# Editing a minibinder for a helix-turn-helix protein

The target is a helix-turn-helix domain-containing protein from Bacilli.

Target sequence: MIGTHIRDLRSARQMSQDELGKLVNIDQTLISRVERNHRKVTVDELPKFAKALGVSTEDLLNGEKVSR

Starting binder: SLEEEGYRLAEELREAVKARDRGRIVEAMKKIKEYAKDDPEVASRLDTFVEYEERYGEEFEDTEEDYEDFYQLGLRAIREFLEKRAAAAASQ

Here is the predicted structure of the unmutated complex.
Amino acid sequence: MIGTHIRDLRSARQMSQDELGKLVNIDQTLISRVERNHRKVTVDELPKFAKALGVSTEDLLNGEKVSR
Amino acid sequence: SLEEEGYRLAEELREAVKARDRGRIVEAMKKIKEYAKDDPEVASRLDTFVEYEERYGEEFEDTEEDYEDFYQLGLRAIREFLEKRAAAAASQ
């Protein structure tokens, strides 16, 4: 699930939810919802998350597969 | 005053959250966005919330944590707007 992958990548980069939220222009409370899979990442937001986390959008969508 | 209007907006949001009424929450956020329009950073974050909820908000059953998050989002926006304006006024 994409929210869990986002959390793992953010944590690996020692980035706070607030820092990620500022990079993607989403409040930290809504980042929490994304990471709990209670908010979708929209097609318009996906590239912003990928850029913030230093991965491709394909890596973000496929999580367990493409990071190899 | 901006302080009085901010207080009224926070109260309106609180009532919408207490009612667990997503539609009223979204409407309250739209008012907070307009109130904070002179701070593009604050206004943009609220616009992102409103656009998302209008498009996808019915796909999830909101939890108590979600409602608390909605309240804190709006309250933080009002406080940030007022704090920045107070800081600007104090430097003049």

All structures and binding effects here are inferred by computation, not observed in experiments.

## Mutant 1

Problem: The starting binder is the first incumbent, the design to beat. It receives E41→I, S44→E and F70→E. Binder E41 grazes target N25, S44 hydrogen-bonds to that same residue, and F70 rests against target R33. True or false: these edits weaken predicted binding.

Solution: False; predicted binding is much stronger, and this mutant becomes the incumbent. Binder I41 makes a backbone hydrogen bond to target N25, while E44 and E70 form salt bridges with target K48 and R33. Binder R45 also gains contacts with target N25 and I26, although a salt bridge to target R36 is lost. Matching acids to basic residues probably helps, but no single edit can take the credit.

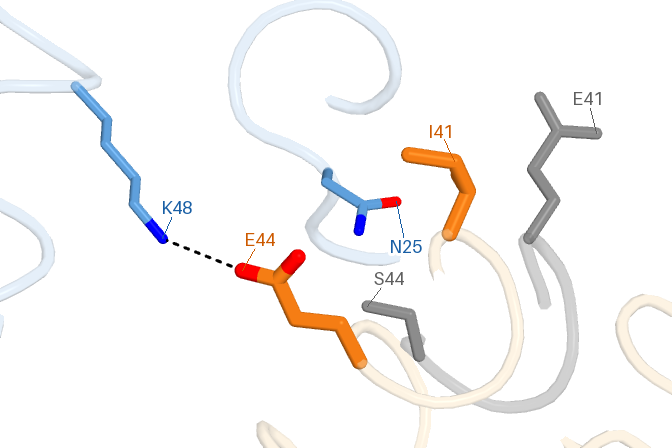
Binder S44→E and E41→I beside target N25 and K48, with old side chains gray, new ones orange and target residues blue. Each close-up shows one of several predicted models, with close polar atoms joined by dashes; the description keeps to bonds found in a majority of the models.

## Mutant 2

Problem: The edits are R45→K, F49→W and R76→S. Binder R45 lies along target N25, I26 and D27, F49 touches target L30, and R76 pairs with target D27 and touches Q28. Is this a stronger or a weaker candidate?

Solution: Much weaker, by prediction, and no reliable complex emerges. Removing both arginines around target D27 may be costly, or tryptophan may be too bulky.

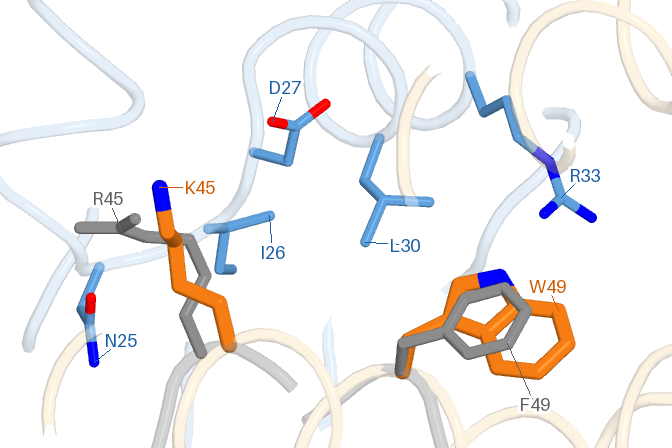
Binder R45→K and F49→W near target N25, I26, D27, L30 and R33.

## Mutant 3

Problem: The edits are T48→R and F60→E. Binder T48 brushes target N25, I26, R39 and E45, while F60, in a loop, leans on target H38 and R39. Would you expect a looser hold?

Solution: Yes, the modelled hold is far looser, with no dependable placement. A long arginine may not fit where threonine sat, though this pair alone cannot separate the edits.

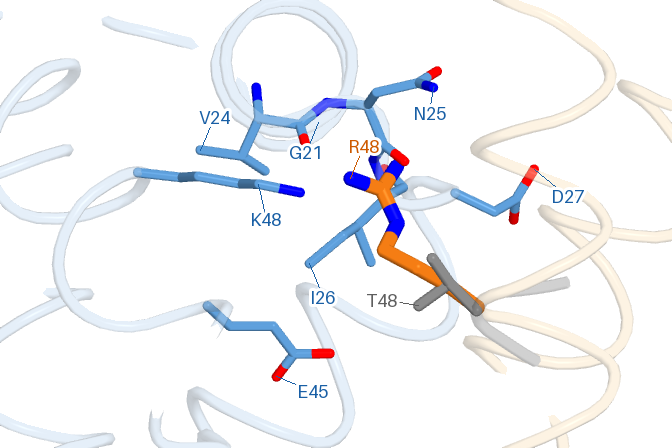
Binder T48→R, overlaid on the incumbent's pose, near target N25, I26, D27, E45 and K48.

## Mutant 4

Problem: The edits are I41→V, Y52→F and E53→D. Binder I41 makes its backbone bond to target N25, and E53 pairs with target R33. Binder Y52 lies against target R39, K40 and T42 and hydrogen-bonds to the K40 backbone. True or false: predicted binding weakens.

Solution: True, and greatly; the binding arrangement becomes uncertain. Conservative edits still remove useful chemistry: phenylalanine lacks tyrosine's hydroxyl, and aspartate has less reach than glutamate. Either loss could matter.

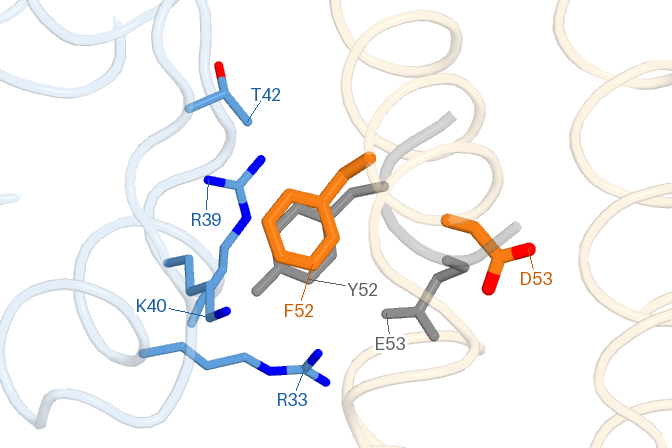
Binder Y52→F and E53→D near target R33, R39, K40 and T42.

## Mutant 5

Problem: The edits are E44→F and Y52→G. Binder E44 pairs with target K48, and Y52 covers the target's R39–T42 loop. Do these make a stronger or a weaker candidate?

Solution: Far weaker, the prediction suggests, with no trustworthy pose. Phenylalanine cannot form a salt bridge, while glycine removes the ring and tends to destabilize helices. Both may contribute.

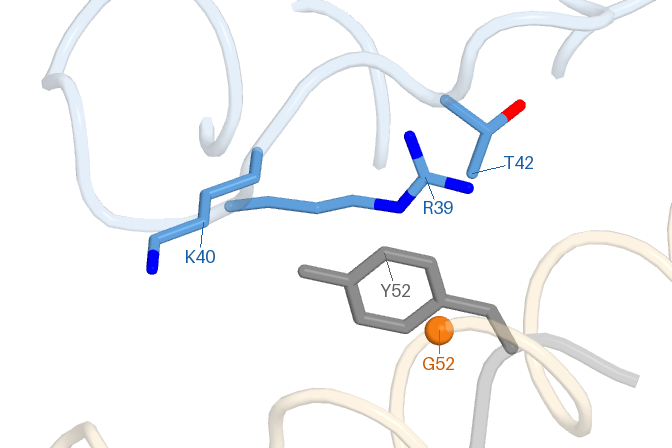
Binder Y52→G near target R39, K40 and T42.

## Mutant 6

Problem: F60→E now comes alone, replacing the binder ring that leans on target H38 and R39. Would you expect it to loosen the hold?

Solution: No, the predicted hold tightens, and this is the new incumbent. Binder E60 only skims target H38, so direct contacts do not explain the gain; an acid may simply suit this basic neighborhood. The result points to T48→R as the likelier trouble in mutant 3.

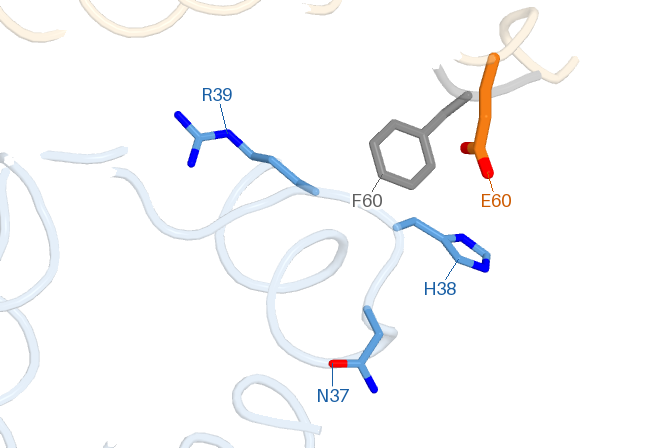
Binder F60→E near target N37, H38 and R39.

## Mutant 7

Problem: The edits are F49→Y and D66→W. Binder F49 touches target L30, and D66 meets target R33 through packing, a salt bridge and a backbone hydrogen bond. True or false: the pair weakens predicted binding.

Solution: False; computed binding strengthens, and this mutant takes over as incumbent. Binder Y49 just grazes target L30, and W66 lies against target R33. Binder D69 gains a salt bridge to that arginine, while R76 replaces D69 as hydrogen-bond partner of target T29. Tryptophan's broad ring plausibly suits arginine, but neither edit is tested alone.

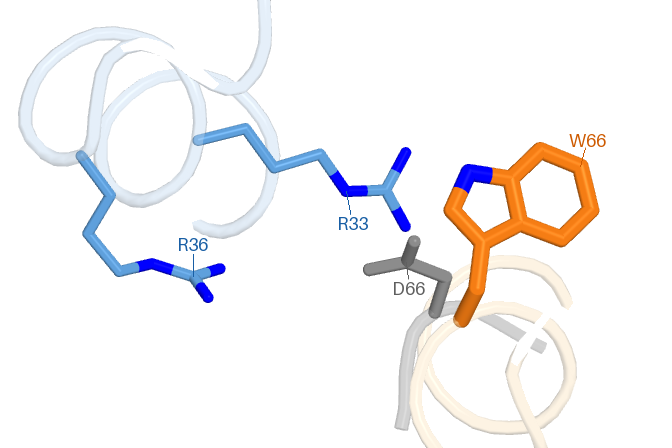
Binder D66→W near target R33 and R36.

## Mutant 8

Problem: E70→K changes a fourth-helix binder residue that forms a salt bridge with target R33. Is the variant a stronger or a weaker candidate?

Solution: Much weaker in the model, which finds no convincing way to dock it. Charge reversal probably turns attraction to target R33 into repulsion.

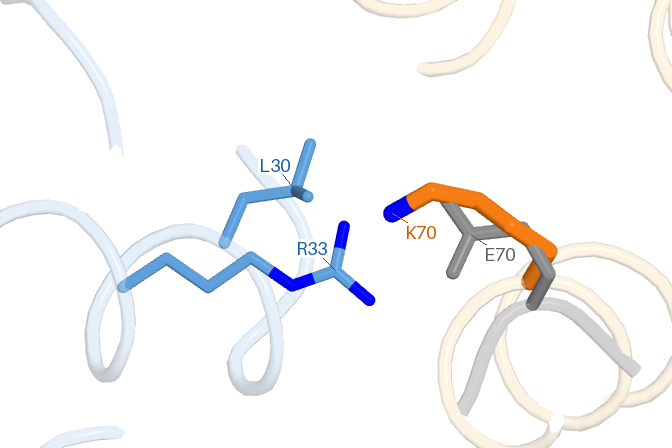
Binder E70→K, overlaid on the incumbent's pose, near target L30 and R33.

## Mutant 9

Problem: D69→Q changes a binder residue that touches target T29 and forms a salt bridge with target R33. Would you expect a looser hold?

Solution: No, the predicted hold is about the same, and the incumbent stays. Binder Q69 still touches target T29 and now hydrogen-bonds to target R33. A neutral polar partner seems sufficient here, perhaps because binder E70 already supplies negative charge.

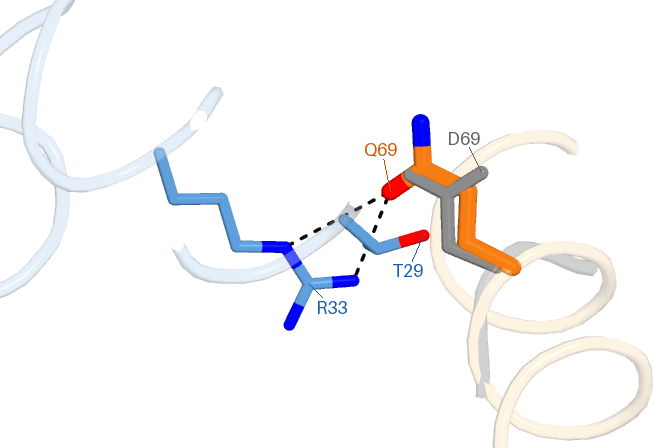
Binder D69→Q near target T29 and R33.

## Mutant 10

Problem: The edits are G23→E in the binder's second helix, D62→L in a loop and Q72→R in the fourth helix. None of the old residues steadily touches the target. True or false: predicted binding weakens.

Solution: True, by a wide margin, and the pose is no longer reliable. Contacts offer no explanation; the binder's own shape or charge balance may be affected.

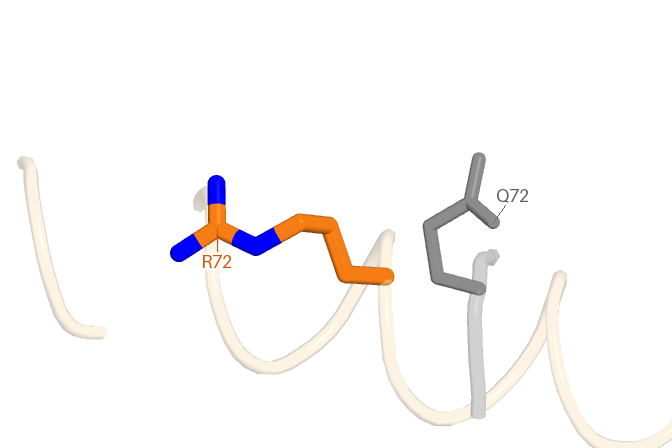
Binder Q72→R, with no target residue close enough to draw.

## Mutant 11

Problem: Y49→V changes a third-helix binder residue in light contact with target L30. Does it give a stronger or a weaker candidate?

Solution: Weaker, by prediction. Binder V49 still grazes target L30, but binder R76 loses its hydrogen bond to target T29. The ring may support neighboring side chains, and valine is also a poorer helix former.

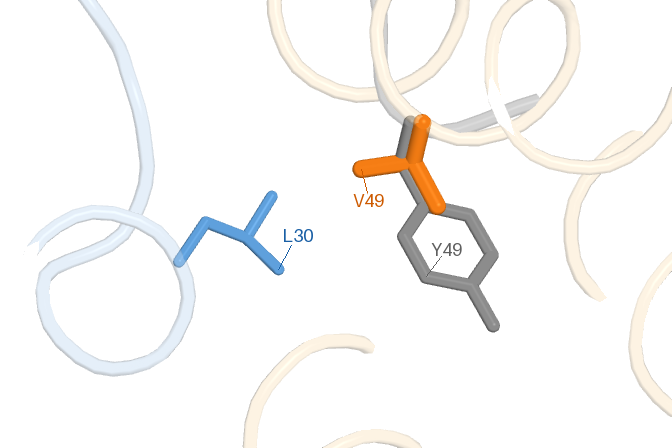
Binder Y49→V near target L30.

## Mutant 12

Problem: L73→Q changes a fourth-helix binder residue that sits against target D27 and L30. Would you expect the hold to loosen?

Solution: Yes, the computed hold loosens sharply. Binder Q73 keeps target D27 but loses L30, and the bond from binder R76 to target T29 disappears. A polar amide is probably a poor substitute in a leucine-to-leucine contact.

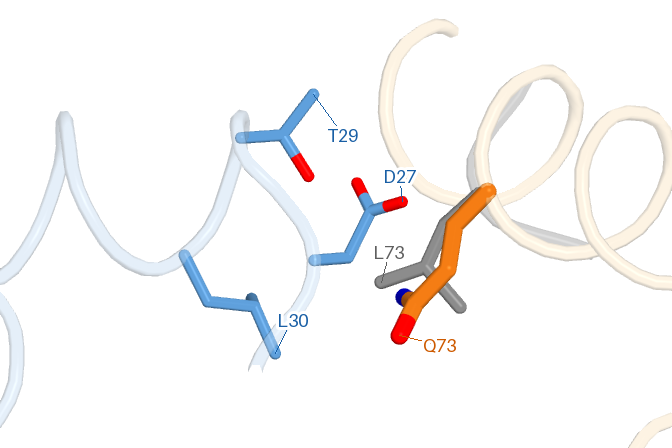
Binder L73→Q near target D27, T29 and L30.

## Mutant 13

Problem: The edit is R76→K. Binder R76 pairs with target D27, touches Q28 and hydrogen-bonds to T29. True or false: lysine weakens predicted binding.

Solution: True, it is predicted to be weaker. Binder K76 keeps only the salt bridge, and binder R45 no longer rests on target D27. Charge alone seems insufficient, since arginine's broad tip can reach several partners at once.

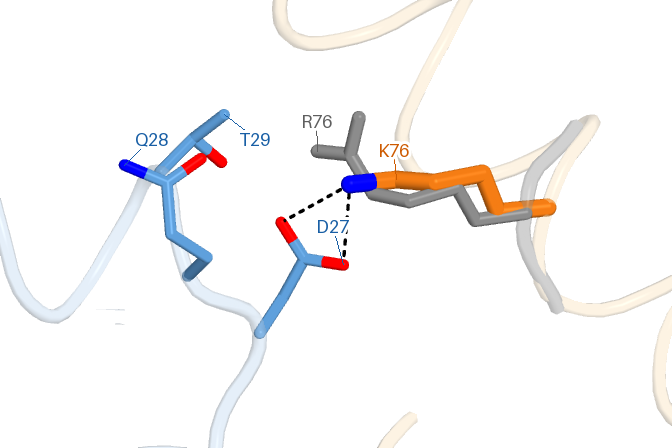
Binder R76→K near target D27, Q28 and T29.

## Mutant 14

Problem: The edits are E44→D, Y52→R and E59→V. Binder E44 and E59 pair with target K48 and K40 respectively, and Y52 lies on the target's R39–T42 loop. Is this candidate stronger or weaker?

Solution: Far weaker, the model suggests. Both lysine salt bridges vanish. Binder R52 keeps the bond to the target K40 backbone and pairs with target E45, but brings positive charge close to target R39. The new pairing apparently cannot offset these combined costs.

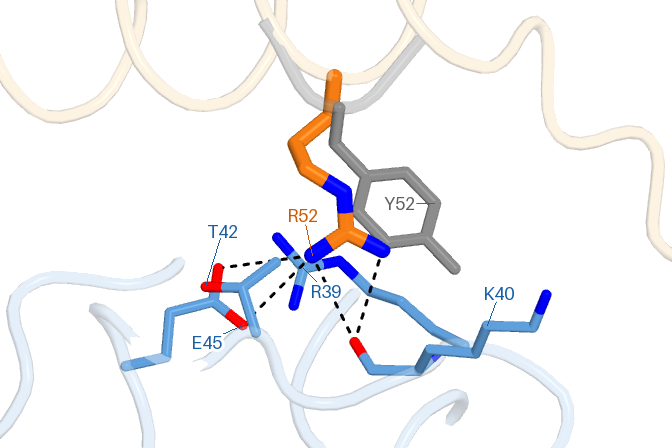
Binder Y52→R near target R39, K40, T42 and E45.

## Mutant 15

Problem: The edits are I41→H, R45→L and Y52→E. Binder I41 and R45 hydrogen-bond to target N25, and Y52 contacts target R39, K40 and T42. Would you expect a looser hold?

Solution: Yes, far looser by prediction, with no credible pose. Leucine cannot make arginine's side-chain hydrogen bonds, and glutamate lacks tyrosine's flat surface. Two contact patches may be disrupted together.

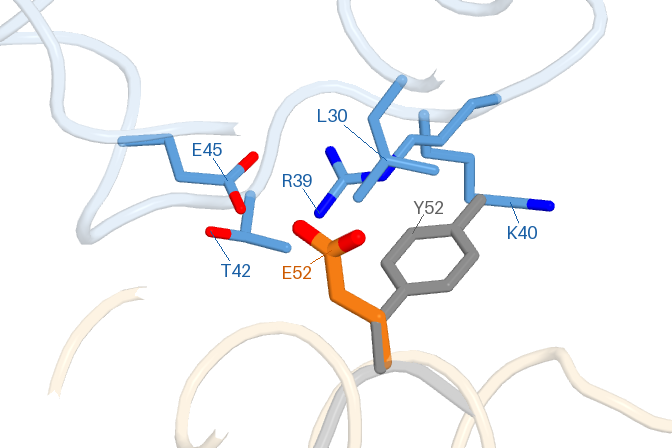
Binder Y52→E, overlaid on the incumbent's pose, near target R39, K40, T42 and E45.

## Mutant 16

Problem: E44→S, W66→D and E70→F restore three starting residues. Binder E44 pairs with target K48, while W66 and E70 engage target R33. True or false: predicted binding weakens.

Solution: True, markedly. Binder S44 hydrogen-bonds to target N25, D66 pairs with target R33, and F70 rests on that arginine. The target K48 bridge is gone, as are binder D69's bridge to target R33 and binder R76's bond to target T29. Target R33 still meets a ring and an acid, so their placement may matter, though the edit at 44 could also explain the drop.

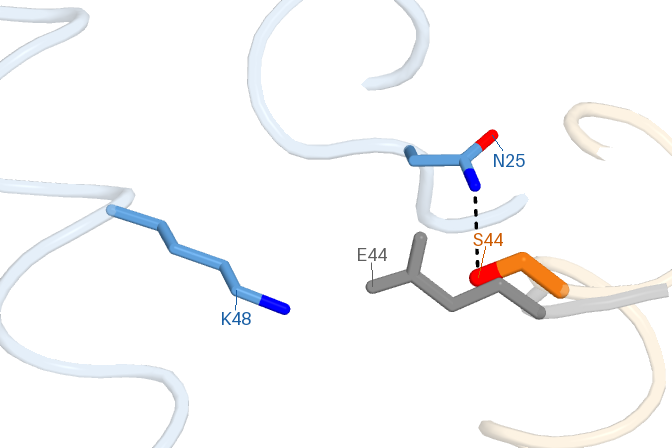
Binder E44→S near target N25 and K48.

## Mutant 17

Problem: The edits are L73→A and R76→K. Binder L73 touches target D27 and L30, and R76 engages target D27, Q28 and T29. Is the result a stronger or a weaker candidate?

Solution: Much weaker in prediction, and its placement is unresolved. R76→K alone costs less, so alanine probably adds harm by falling short of target L30.

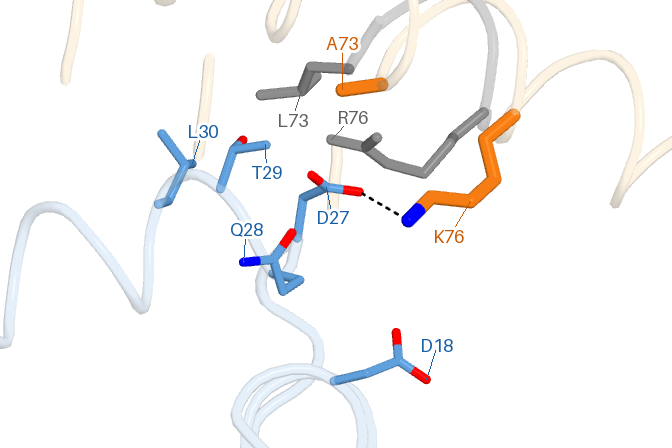
Binder R76→K and L73→A near target D27, Q28, T29 and L30.

## Mutant 18

Problem: The edits are V26→I and T48→A. Binder V26, in the second helix, has no steady target contact, and T48 brushes target I26, R39 and E45. Would you expect the hold to loosen?

Solution: Yes, the modelled hold loosens. Neither new residue steadily touches the target, and binder E44 loses its bridge to target K48. Threonine's light contacts may help seat the helix, although V26→I could contribute.

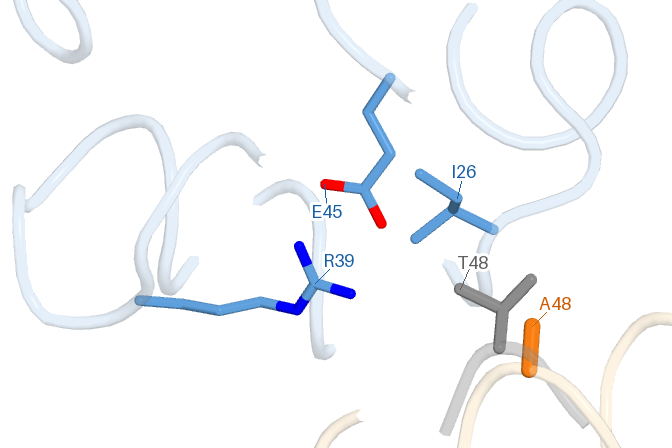
Binder T48→A near target I26, R39 and E45.

## Mutant 19

Problem: The edits are T48→A and D62→L. Binder T48 skims target I26, R39 and E45, while D62, in a loop, makes no lasting target contact. True or false: predicted binding weakens.

Solution: True, severely, and no well-defined complex is predicted. D62→L also appears in mutant 10, which fares similarly. The aspartate may support the binder's loop, but it is never edited alone.

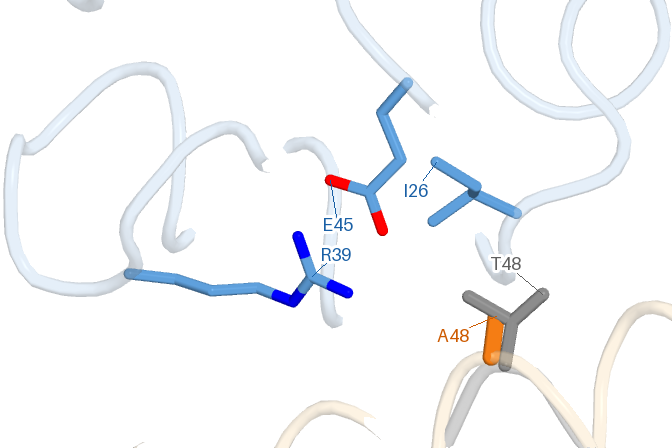
Binder T48→A, overlaid on the incumbent's pose, near target I26, R39 and E45.

## The best design

Mutant 7 is the best overall, with a confidently modelled interface and much stronger predicted binding than the start. It carries E41→I, S44→E, F49→Y, F60→E, D66→W and F70→E.

Final binder: SLEEEGYRLAEELREAVKARDRGRIVEAMKKIKEYAKDDPIVAERLDTYVEYEERYGEEEEDTEEWYEDEYQLGLRAIREFLEKRAAAAASQ

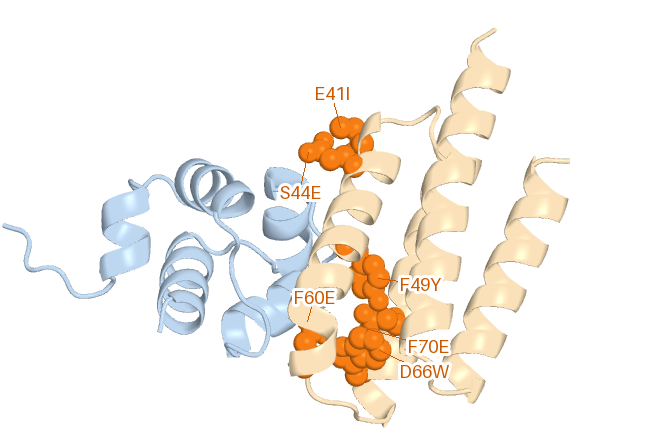
The final complex, with the target pale blue, the binder pale orange and side chains that differ from the start as orange spheres.

## What this target wants

On the binder's fourth helix, the predictions favor surrounding target R33 with an acid at 70, an acid or amide at 69 and, less certainly, tryptophan at 66. They favor hydrophobic leucine at 73 against target L30, and arginine at 76 to reach target D27, Q28 and T29.

On the third helix, the favored design has glutamates at 44 and 59 for target K48 and K40. Binder R45 and the backbone of I41 engage target N25, while tyrosines at 52 and 56 cover the loop around target K40. These positions are edited only in groups, or not at all for 56, so their individual importance is less certain. At the margins, the predictions prefer tyrosine to valine at binder 49 and glutamate to phenylalanine at 60.

They argue against positive charge at binder 70, a polar or small residue at 73, and lysine at 76. Combinations that replace binder T48, Y52 or D62 also fare poorly, so even residues with little target contact deserve caution.